Scientist: The target is the C-terminal domain-containing NifU protein of the bacterial NIF system for FeS cluster assembly: MREKVETVLNKVRPALLADGGNVELVDVEDGVVKVRLTGACGSCPMSTRTLHLGVERVLRQEIPEIKALVAV

The starting binder is an antibody Fv: VH: EVKLVESGGGLVQPGGSLSLSCAASGFPFKYFEMTWVRQPPGKALEWLALIRNEDKGETTEYSASVKGRFTISRDNSQSILYLQMNALRAEDSATYYCTRSPFGLGALYYWGQGTTLTVSS VL: DIQMTQSPASLSVSVGETVTITCRATKNIDDDLAWYQQKQGRSPQLLVYAADHLKDGVPSRFSGSGSGTQFSLRINSLQSEDFGNYYCQHLYDPPYTFGGGTKLEIK

Predicted structure:
Amino acid sequence: MREKVETVLNKVRPALLADGGNVELVDVEDGVVKVRLTGACGSCPMSTRTLHLGVERVLRQEIPEIKALVAV
Amino acid sequence: EVKLVESGGGLVQPGGSLSLSCAASGFPFKYFEMTWVRQPPGKALEWLALIRNEDKGETTEYSASVKGRFTISRDNSQSILYLQMNALRAEDSATYYCTRSPFGLGALYYWGQGTTLTVSS
Amino acid sequence: DIQMTQSPASLSVSVGETVTITCRATKNIDDDLAWYQQKQGRSPQLLVYAADHLKDGVPSRFSGSGSGTQFSLRINSLQSEDFGNYYCQHLYDPPYTFGGGTKLEIK
């Protein structure tokens, strides 16, 4: 699962960066994906809530077996 | 800065055809789903069509009101969204907006200024 | 197709009042609902997405709530710049239909 998640995140990273965010994969364990969400200045134009929701929707579309996305 | 600029509106007779374009800049266009929305004078917003990003195969969805008559398309190399409109009717008279959602979401965050189509005999 | 029933169709209110606009979906749409404001002669602007998330820069006097089939937009302490038209839109399954709109007029 970790490799699939990393592949999806890398594929969509240009779009995510364009909206002022980024994501770092921290861990994948028992269907739970842990990420670190960052903005251009830590809390800049796209809120952490917006980044979380967007990333979660994309990951679930590509990898339906994901149980949860957690921001650390 | 994200910019969306619609053009191609004008006056057309019933049964005619017209192509709208939307020049996009300030973002990597091919990674984003794009949407057309219209608004007849004094009336509500109406969702018309979307075209998905390149990675999703640029698949399309249409409202029932325009399916079969309108075609949404995109040129990712030039960052242009298109709407080909055929068999135009008076009820197609409206301002047409090009829109883009934020990453991973469907809400229409970015809007152009609109281009106006008038269909009259 | 999912239809959105928006009410009221119009309101005439004074500055400083609190208003509530509602939308009802014909089926469950989870929290996949957005609210837009459109001022006279302007393009629409996003206010709220995912039912209750304010777009950056939207004043905190705006709030969205609801889930499933019932949703509300609340404007506390109405300001003169808040007049215009308001629309809800579902984003559950295409076609992503809008509500019929609410015209907010300031006395």
């Amino acid at each position: 699962m970790r490799e699939k998640v990393e592949t999806v995140l890398n594929k969509v990273r240009p779009a995510l960066l364009a909206d002022g965010g980024n994501v770092e994969l921290v861990d994948v364990e028992d269907g739970v994906v842990k990420v670190r969400l960052t903005g251009a200045c830590g809390s800049c134009p796209m809120s952490t809530r917006t980044l979380h929701l967007g990333v979660e929707r994309v990951l679930r579309q590509e990898i339906p077996e994901i149980k949860a996305l957690v921001a650390v | 800065e994200v910019k969306l600029v619609e053009s191609g509106g004008g006056l057309v007779q019933p049964g005619g055809s017209l192509s709208l374009s939307c020049a996009a800049s300030g973002f990597p266009f091919k990674y984003f789903e794009m949407t057309w929305v219209r608004q007849p004078p004094g009336k509500a917003l109406e969702w018309l069509a979307l075209i998905r990003n390149e990675d999703k195969g640029e698949t399309t969805e249409y409202s029932a009101s325009v399916k079969g008559r309108f075609t949404i398309s995109r040129d990712n190399s030039q960052s242009i969204l298109y709407l080909q409109m055929n068999a135009l009717r008076a009820e197609d008279s409206a301002t047409y907006y090009c829109t883009r959602s934020p990453f991973g979401l469907g809400a229409l965050y970015y809007w152009g200024q609109g281009t106006t189509l008038t269909v009259s005999s | 197709d999912i239809q959105m029933t928006q009410s009221p169709a119009s309101l005439s209110v004074s500055v400083g009042e609190t208003v509530t606009i509602t939308c009802r979906a014909t089926k469950n749409i989870d929290d996949d609902l957005a609210w837009y404001q459109q001022k006279q002669g302007r393009s629409p602007q996003l206010l709220v997405y995912a039912a209750d998330h304010l777009k950056d820069g939207v004043p905190s006097r705006f709030s969205g709530s609801g889930s499933g089939t019932q949703f509300s937009l609340r404007i506390n302490s109405l300001q003169s710049e808040d007049f215009g038209n308001y629309y809800c839109q579902h984003l559950y399954d295409p076609p992503y239909t809008f509500g019929g709109g609410t015209k907010l007029e300031i006395k």

How does it sit on the target?

Colleague: Every structure and binding outcome here is computed rather than measured. H: and L: mark the binder's heavy and light chains, each numbered sequentially, and residues without a prefix are the target's.

CDR-H3 lies against a largely helical surface. H:F103 packs against V12, A15, L16, G54, V55 and V58, flanked by H:P102 on M46 and H:L105 on L53, G54 and R57. H:R100 forms a salt bridge with D19. CDR-H1 covers P14, A15, A18 and D19, while H:K56 in CDR-H2 reaches Q61 and E62. In the light chain, L:D31 and L:D32 pair with R57, L:Y49 hydrogen-bonds to T50, and L:H53 rests on R49.

Scientist: In the first trial, does H:F103A leave binding unchanged?

Colleague: No, predicted binding goes up. Alanine only grazes most of the patch the ring covered, and the backbone hydrogen bond to D19 disappears, along with some CDR-H1 packing. Those losses don't explain a gain, though a small side chain may let the loop settle more comfortably against the helices. This becomes the baseline, the design that further mutations build on.

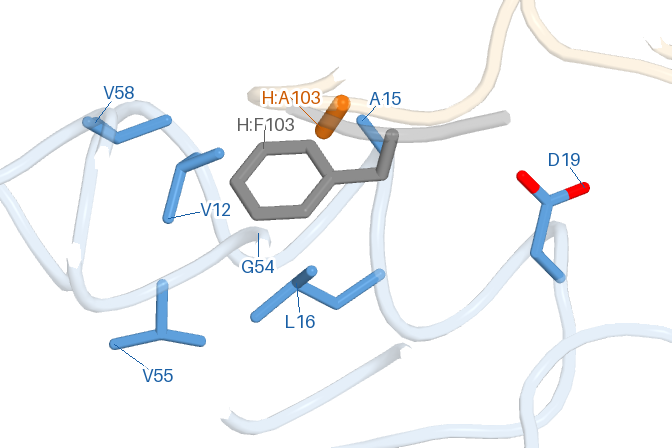
H:F103A beside target V12, A15, L16, D19, G54, V55 and V58, with the old side chain gray, the new one orange and target residues blue. Throughout, dashed lines are the polar contacts of just the one model drawn; the text goes by what most predictions agree on, which may be fewer bonds.

Scientist: What's your verdict on H:P28Y+H:Y31R: a help, a hindrance or neither?

Colleague: A major hindrance, by the prediction. In the baseline these CDR-H1 residues lie against A18 and P14, respectively. The variant cannot be placed reliably, so its contacts are unknown. Extra bulk and charge may suit that small nonpolar patch poorly, but neither mutation can be singled out. Both are dropped.

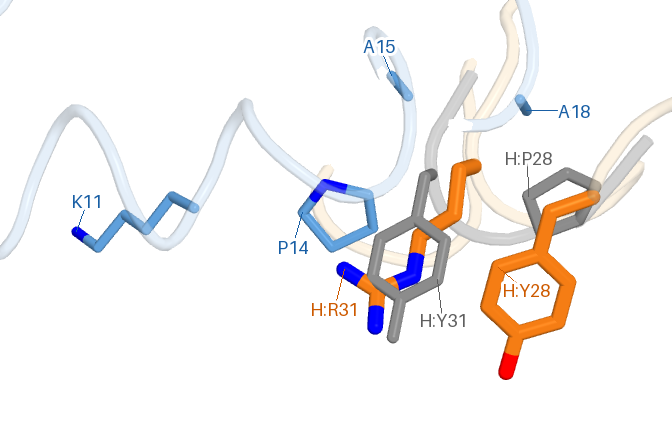
H:P28Y+H:Y31R with target K11, P14, A15 and A18.

Scientist: Does binding get worse or better with H:Y109F+L:D56Q?

Colleague: Better, the prediction says. In CDR-L2, the aspartate only skimmed C44 and S47, whereas glutamine hydrogen-bonds to the backbone of G42 and packs against P45. A longer, neutral hydrogen-bond donor plausibly suits this target loop. In CDR-H3, H:Y109 rested on P45, and phenylalanine just brushes P45 and T50. A salt bridge also appears between L:D52 and R49. The credit can't be divided, and both mutations join the baseline.

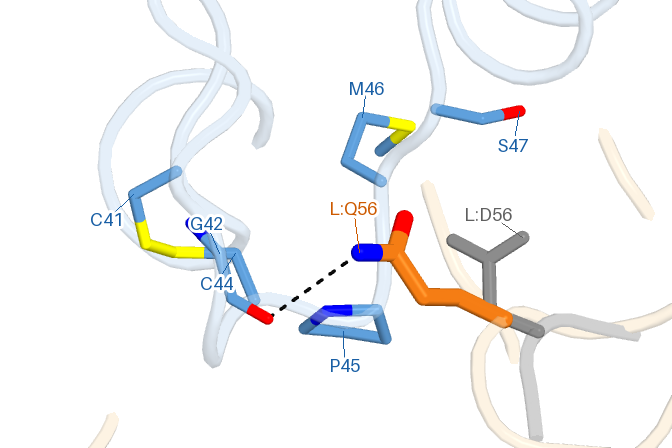
L:D56Q with target C41, G42, C44, P45, M46 and S47.

Scientist: Assess whether H:F27L+H:R100L damages binding.

Colleague: It does; predicted binding suffers badly. H:F27 in CDR-H1 had only a glancing contact with A18, while H:R100 in CDR-H3 paired with D19. No dependable pose emerges. Leucine cannot form that salt bridge, which is a likely cause, although removing the CDR-H1 ring could also matter. The baseline stays.

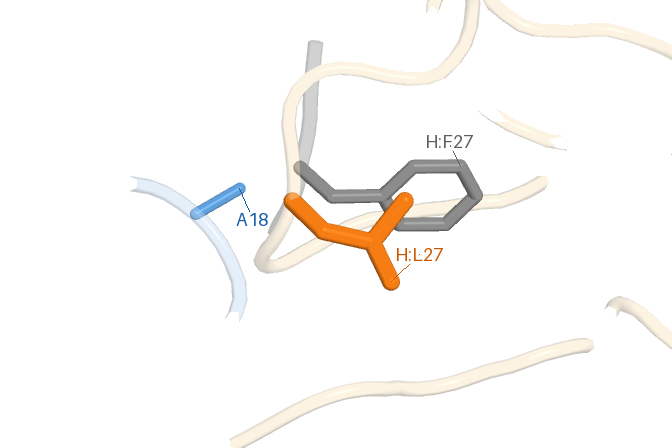
H:F27L near target A18, with the variant laid onto the earlier design's pose.

Scientist: Is H:A103F+L:Q56D an upgrade?

Colleague: No, a large predicted downgrade, and it is discarded. It returns the ring to the spot where alanine lightly met the helices, and removes the glutamine that reached G42 and P45. The binder's placement becomes uncertain. This agrees with the earlier gains, but the starting design had both restored residues, so contacts alone don't explain the size of the fall.

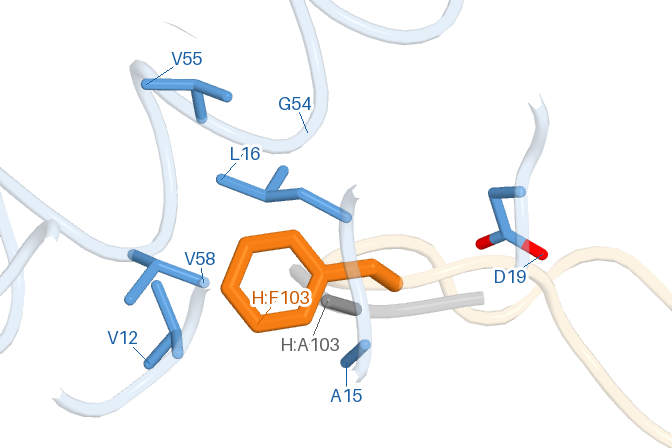
H:A103F with target V12, A15, L16, D19, G54, V55 and V58.

Scientist: Does L:A50Q weaken or strengthen the association?

Colleague: It weakens it in the model. Either side chain at this CDR-L2 position makes only faint contact with L53 and R57. The differences lie elsewhere: the salt bridges from L:D31 to R57 and from L:D52 to R49 vanish, while H:G104 gains a backbone hydrogen bond to R57 and H:F109 meets M46. The longer side chain may shift its neighbours without adding a useful contact itself. Alanine stays.

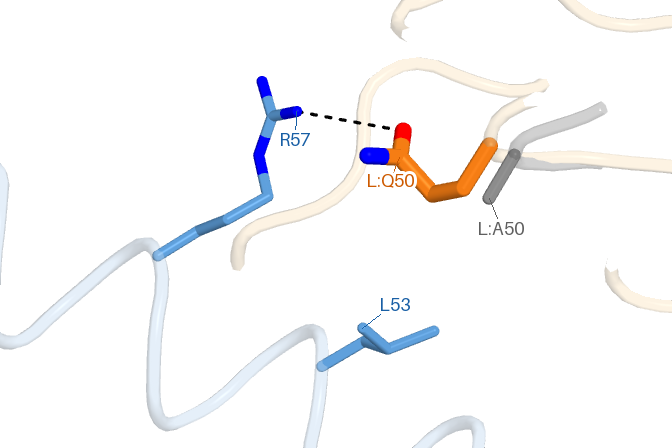
L:A50Q with target L53 and R57.

Scientist: Does H:P102I leave binding where it was?

Colleague: No, computed binding rises. In the baseline this CDR-H3 proline hardly reaches D19 and M46, and isoleucine packs against both. Its branched hydrocarbon is a natural partner for methionine, and replacing proline may also relax the backbone. The mutation is carried forward.

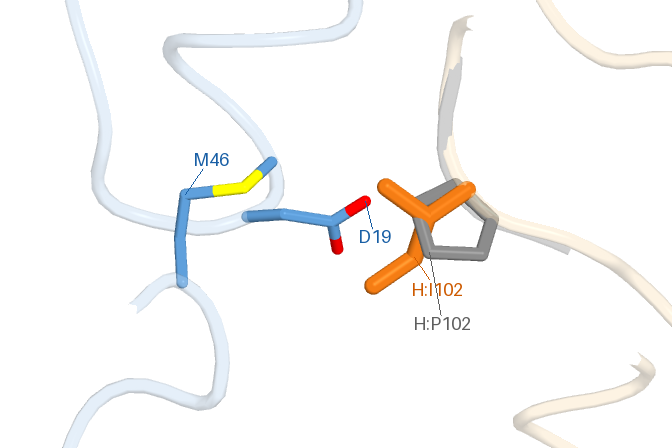
H:P102I with target D19 and M46.

Scientist: Would you call H:Y110F a help, a hindrance or neither?

Colleague: Neither, really, as predicted binding is about the same. This CDR-H3 tyrosine grazes D19 and P45, while phenylalanine sits more closely on P45 alone. The hydroxyl seems to matter little, and the baseline keeps tyrosine.

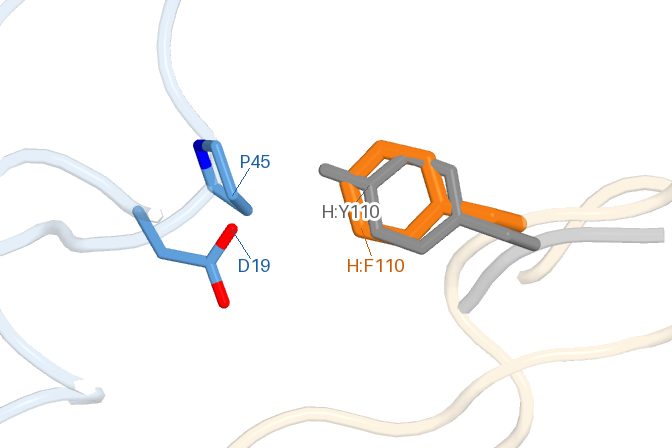
H:Y110F with target D19 and P45.

Scientist: Is binding worse or better with H:R100K?

Colleague: Much worse, according to the prediction. Lysine still forms the salt bridge with D19, and H:F32 and H:A103 even gain contacts nearby. But CDR-H2 loses its salt bridges from H:D55 to K11 and from H:K56 to E62. My inference is that arginine's reach and broad, flat charged group help orient the heavy chain in a way that charge alone cannot. Arginine stays.

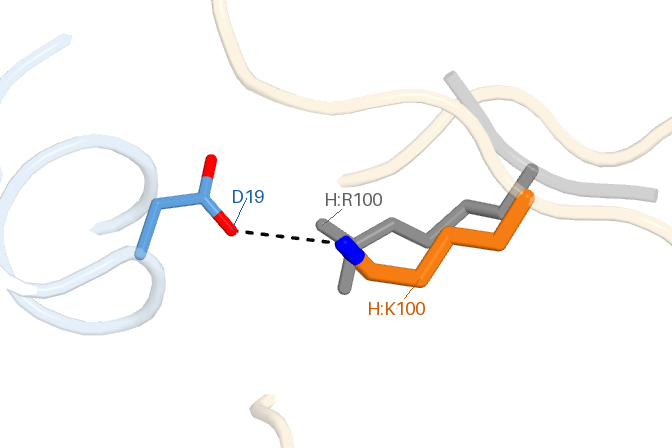
H:R100K with target D19.

Scientist: Does L:Y49L+L:H53D damage binding?

Colleague: It doesn't; modelled binding improves. The framework residue L:Y49 hydrogen-bonded to T50 and packed against T50 and L53, which leucine only brushes. In CDR-L2, the histidine hydrogen-bonded to R49 and lay against R49 and L53. Aspartate keeps the packing on R49 and supplies a hydrogen bond to T50.

Elsewhere, H:I102 gains packing on P45 and T50, and H:F32 on D19. Yet H:D55 loses its salt bridge to K11, and L:D31 and L:D32 lose theirs to R57. Perhaps the smaller leucine lets CDR-H3 approach, while a negative charge suits the surroundings of R49. Neither mutation is tested alone, and both enter the baseline.

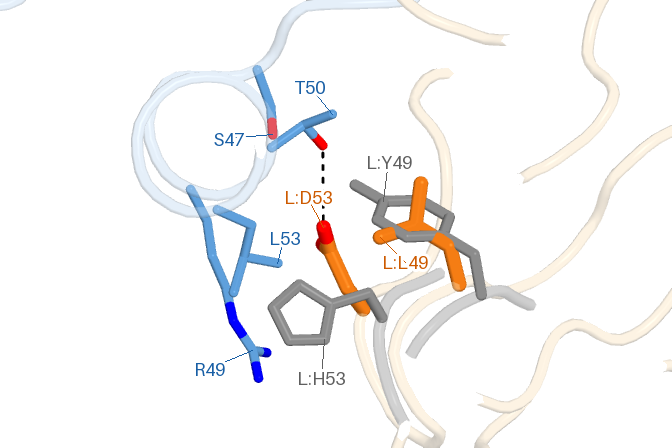
L:Y49L+L:H53D with target S47, R49, T50 and L53.

Scientist: Is H:L105Y an upgrade?

Colleague: No, a predicted downgrade. This CDR-H3 leucine lies on L53 and G54, where glycine's lack of a side chain allows a close approach to the helix. Tyrosine leans on R57 instead. That arginine gains a salt bridge with L:D32 and a hydrogen bond with the backbone of L:L91, but loses its bond to H:G104. The snug aliphatic fit seems worth more, and leucine is retained.

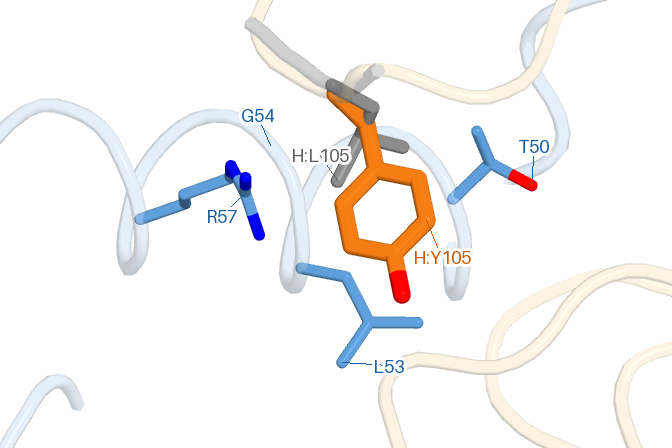
H:L105Y with target T50, L53, G54 and R57.

Scientist: Does H:F109D+L:A50Y weaken or strengthen the association?

Colleague: It is predicted to weaken it greatly. H:F109 packed against P45 and L:A50 lightly touched L53, but the variant has no trustworthy pose to compare. Aspartate puts a charge where a ring met proline, and tyrosine adds bulk where glutamine already fared poorly. Either or both could be responsible, and neither is kept.

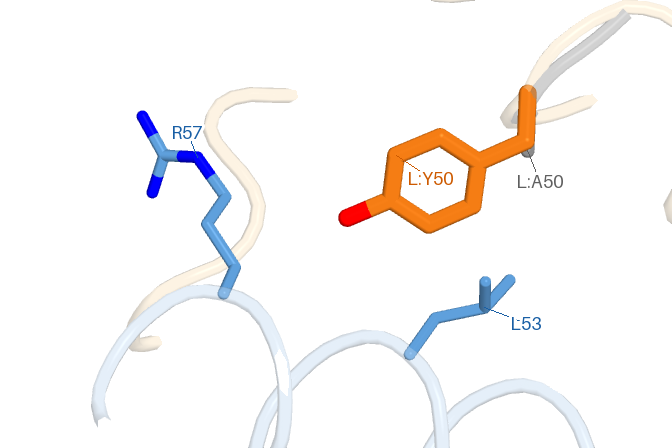
L:A50Y near target L53 and R57, with the variant laid onto the earlier design's pose.

Scientist: Does H:G106A leave binding unchanged?

Colleague: Yes, essentially unchanged in the prediction. Glycine and alanine both just skim R57 from CDR-H3. There appears to be room for a methyl group but little for it to do, and glycine remains.

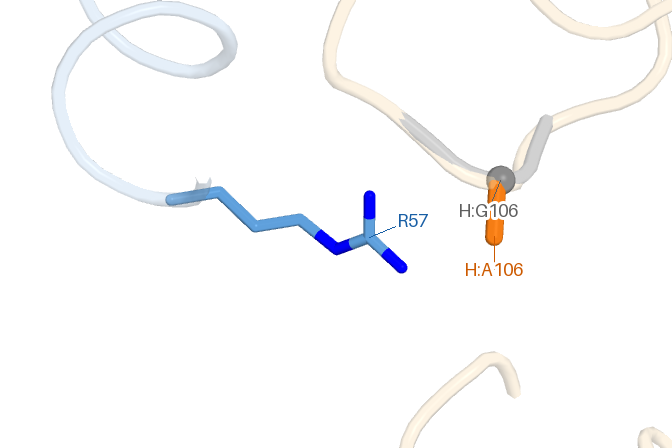
H:G106A with target R57.

Scientist: And your verdict on H:A103P: help, hindrance or neither?

Colleague: A hindrance to predicted binding. In the current baseline, alanine packs against A15, L16 and D19, and its backbone hydrogen-bonds to D19. Proline trades L16 for M46 and loses that bond, plausibly because it has no backbone NH. Also gone are the packing of H:I102 on M46 and the hydrogen bonds from H:G104 to R57 and L:K55 to P45, suggesting that the rigid ring disturbs the loop's fit. Alanine stays.

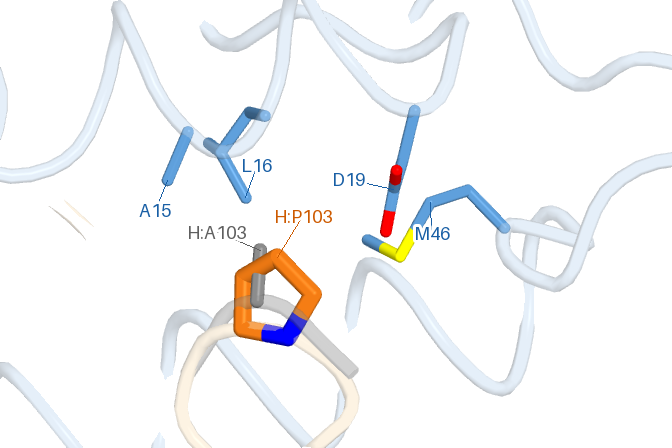
H:A103P with target A15, L16, D19 and M46.

Scientist: Does binding get worse or better with H:R100G?

Colleague: Far worse, as computed. Glycine has no side chain to pair with D19 and may also loosen CDR-H3. The model finds no convincing placement, and the baseline stands.

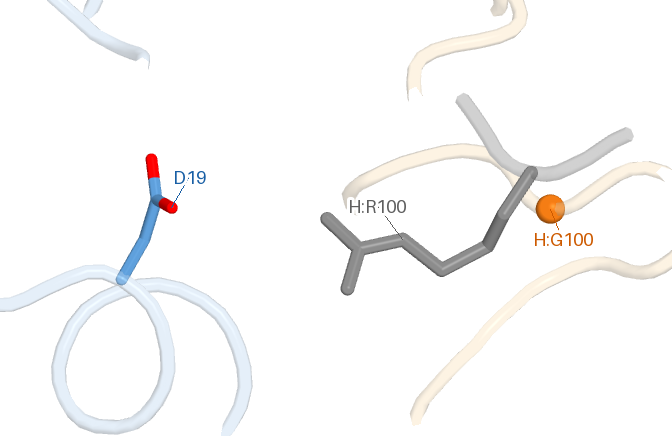
H:R100G with target D19.

Scientist: Which design comes out best overall?

Colleague: The one carrying H:P102I+H:F103A+H:Y109F+L:Y49L+L:H53D+L:D56Q. It is predicted to bind far better than the start, with a confidently modelled interface. Its sequence is: VH: EVKLVESGGGLVQPGGSLSLSCAASGFPFKYFEMTWVRQPPGKALEWLALIRNEDKGETTEYSASVKGRFTISRDNSQSILYLQMNALRAEDSATYYCTRSIAGLGALFYWGQGTTLTVSS VL: DIQMTQSPASLSVSVGETVTITCRATKNIDDDLAWYQQKQGRSPQLLVLAADDLKQGVPSRFSGSGSGTQFSLRINSLQSEDFGNYYCQHLYDPPYTFGGGTKLEIK

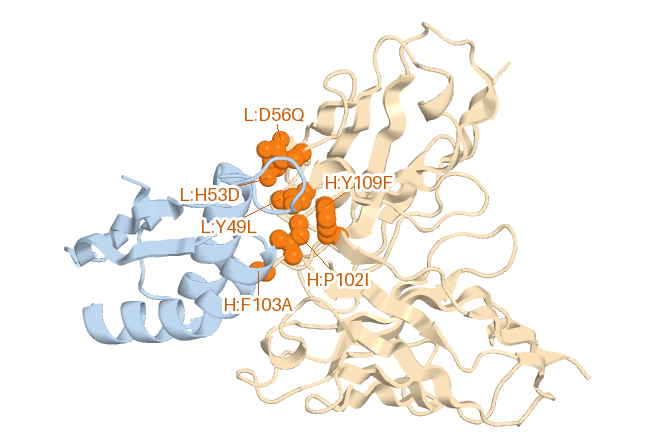
The whole final complex, with the target pale blue, the binder pale orange and side chains that differ from the start as orange spheres.

Scientist: So what does this target want from a binder?

Colleague: The predictions favor an interface centred on CDR-H3, with H:R100 facing D19, where even lysine is a poor substitute. They favor branched aliphatic side chains at H:I102, against P45, M46 and T50, and at H:L105, against L53 and G54. Between them belongs a small residue, H:A103, whose backbone can bond to D19. H:F109 offers a ring to P45.

Around that centre, they favor keeping the CDR-H1 rings over P14, A15 and A18, and H:K56 beside Q61 and E62. A polar CDR-L2 completes the site, with L:D52 and L:D53 at R49, L:K55 bonding to P45 and T50, and L:Q56 against G42. The support for L:D53, L:Q56 and the neighbouring L:L49 comes only from paired mutations.

The predictions argue against replacing H:R100, putting phenylalanine or proline in place of H:A103, swapping H:L105 for tyrosine, or enlarging L:A50. They tolerate losing the salt bridges to K11 and R57 in a design where CDR-H3 fits closely.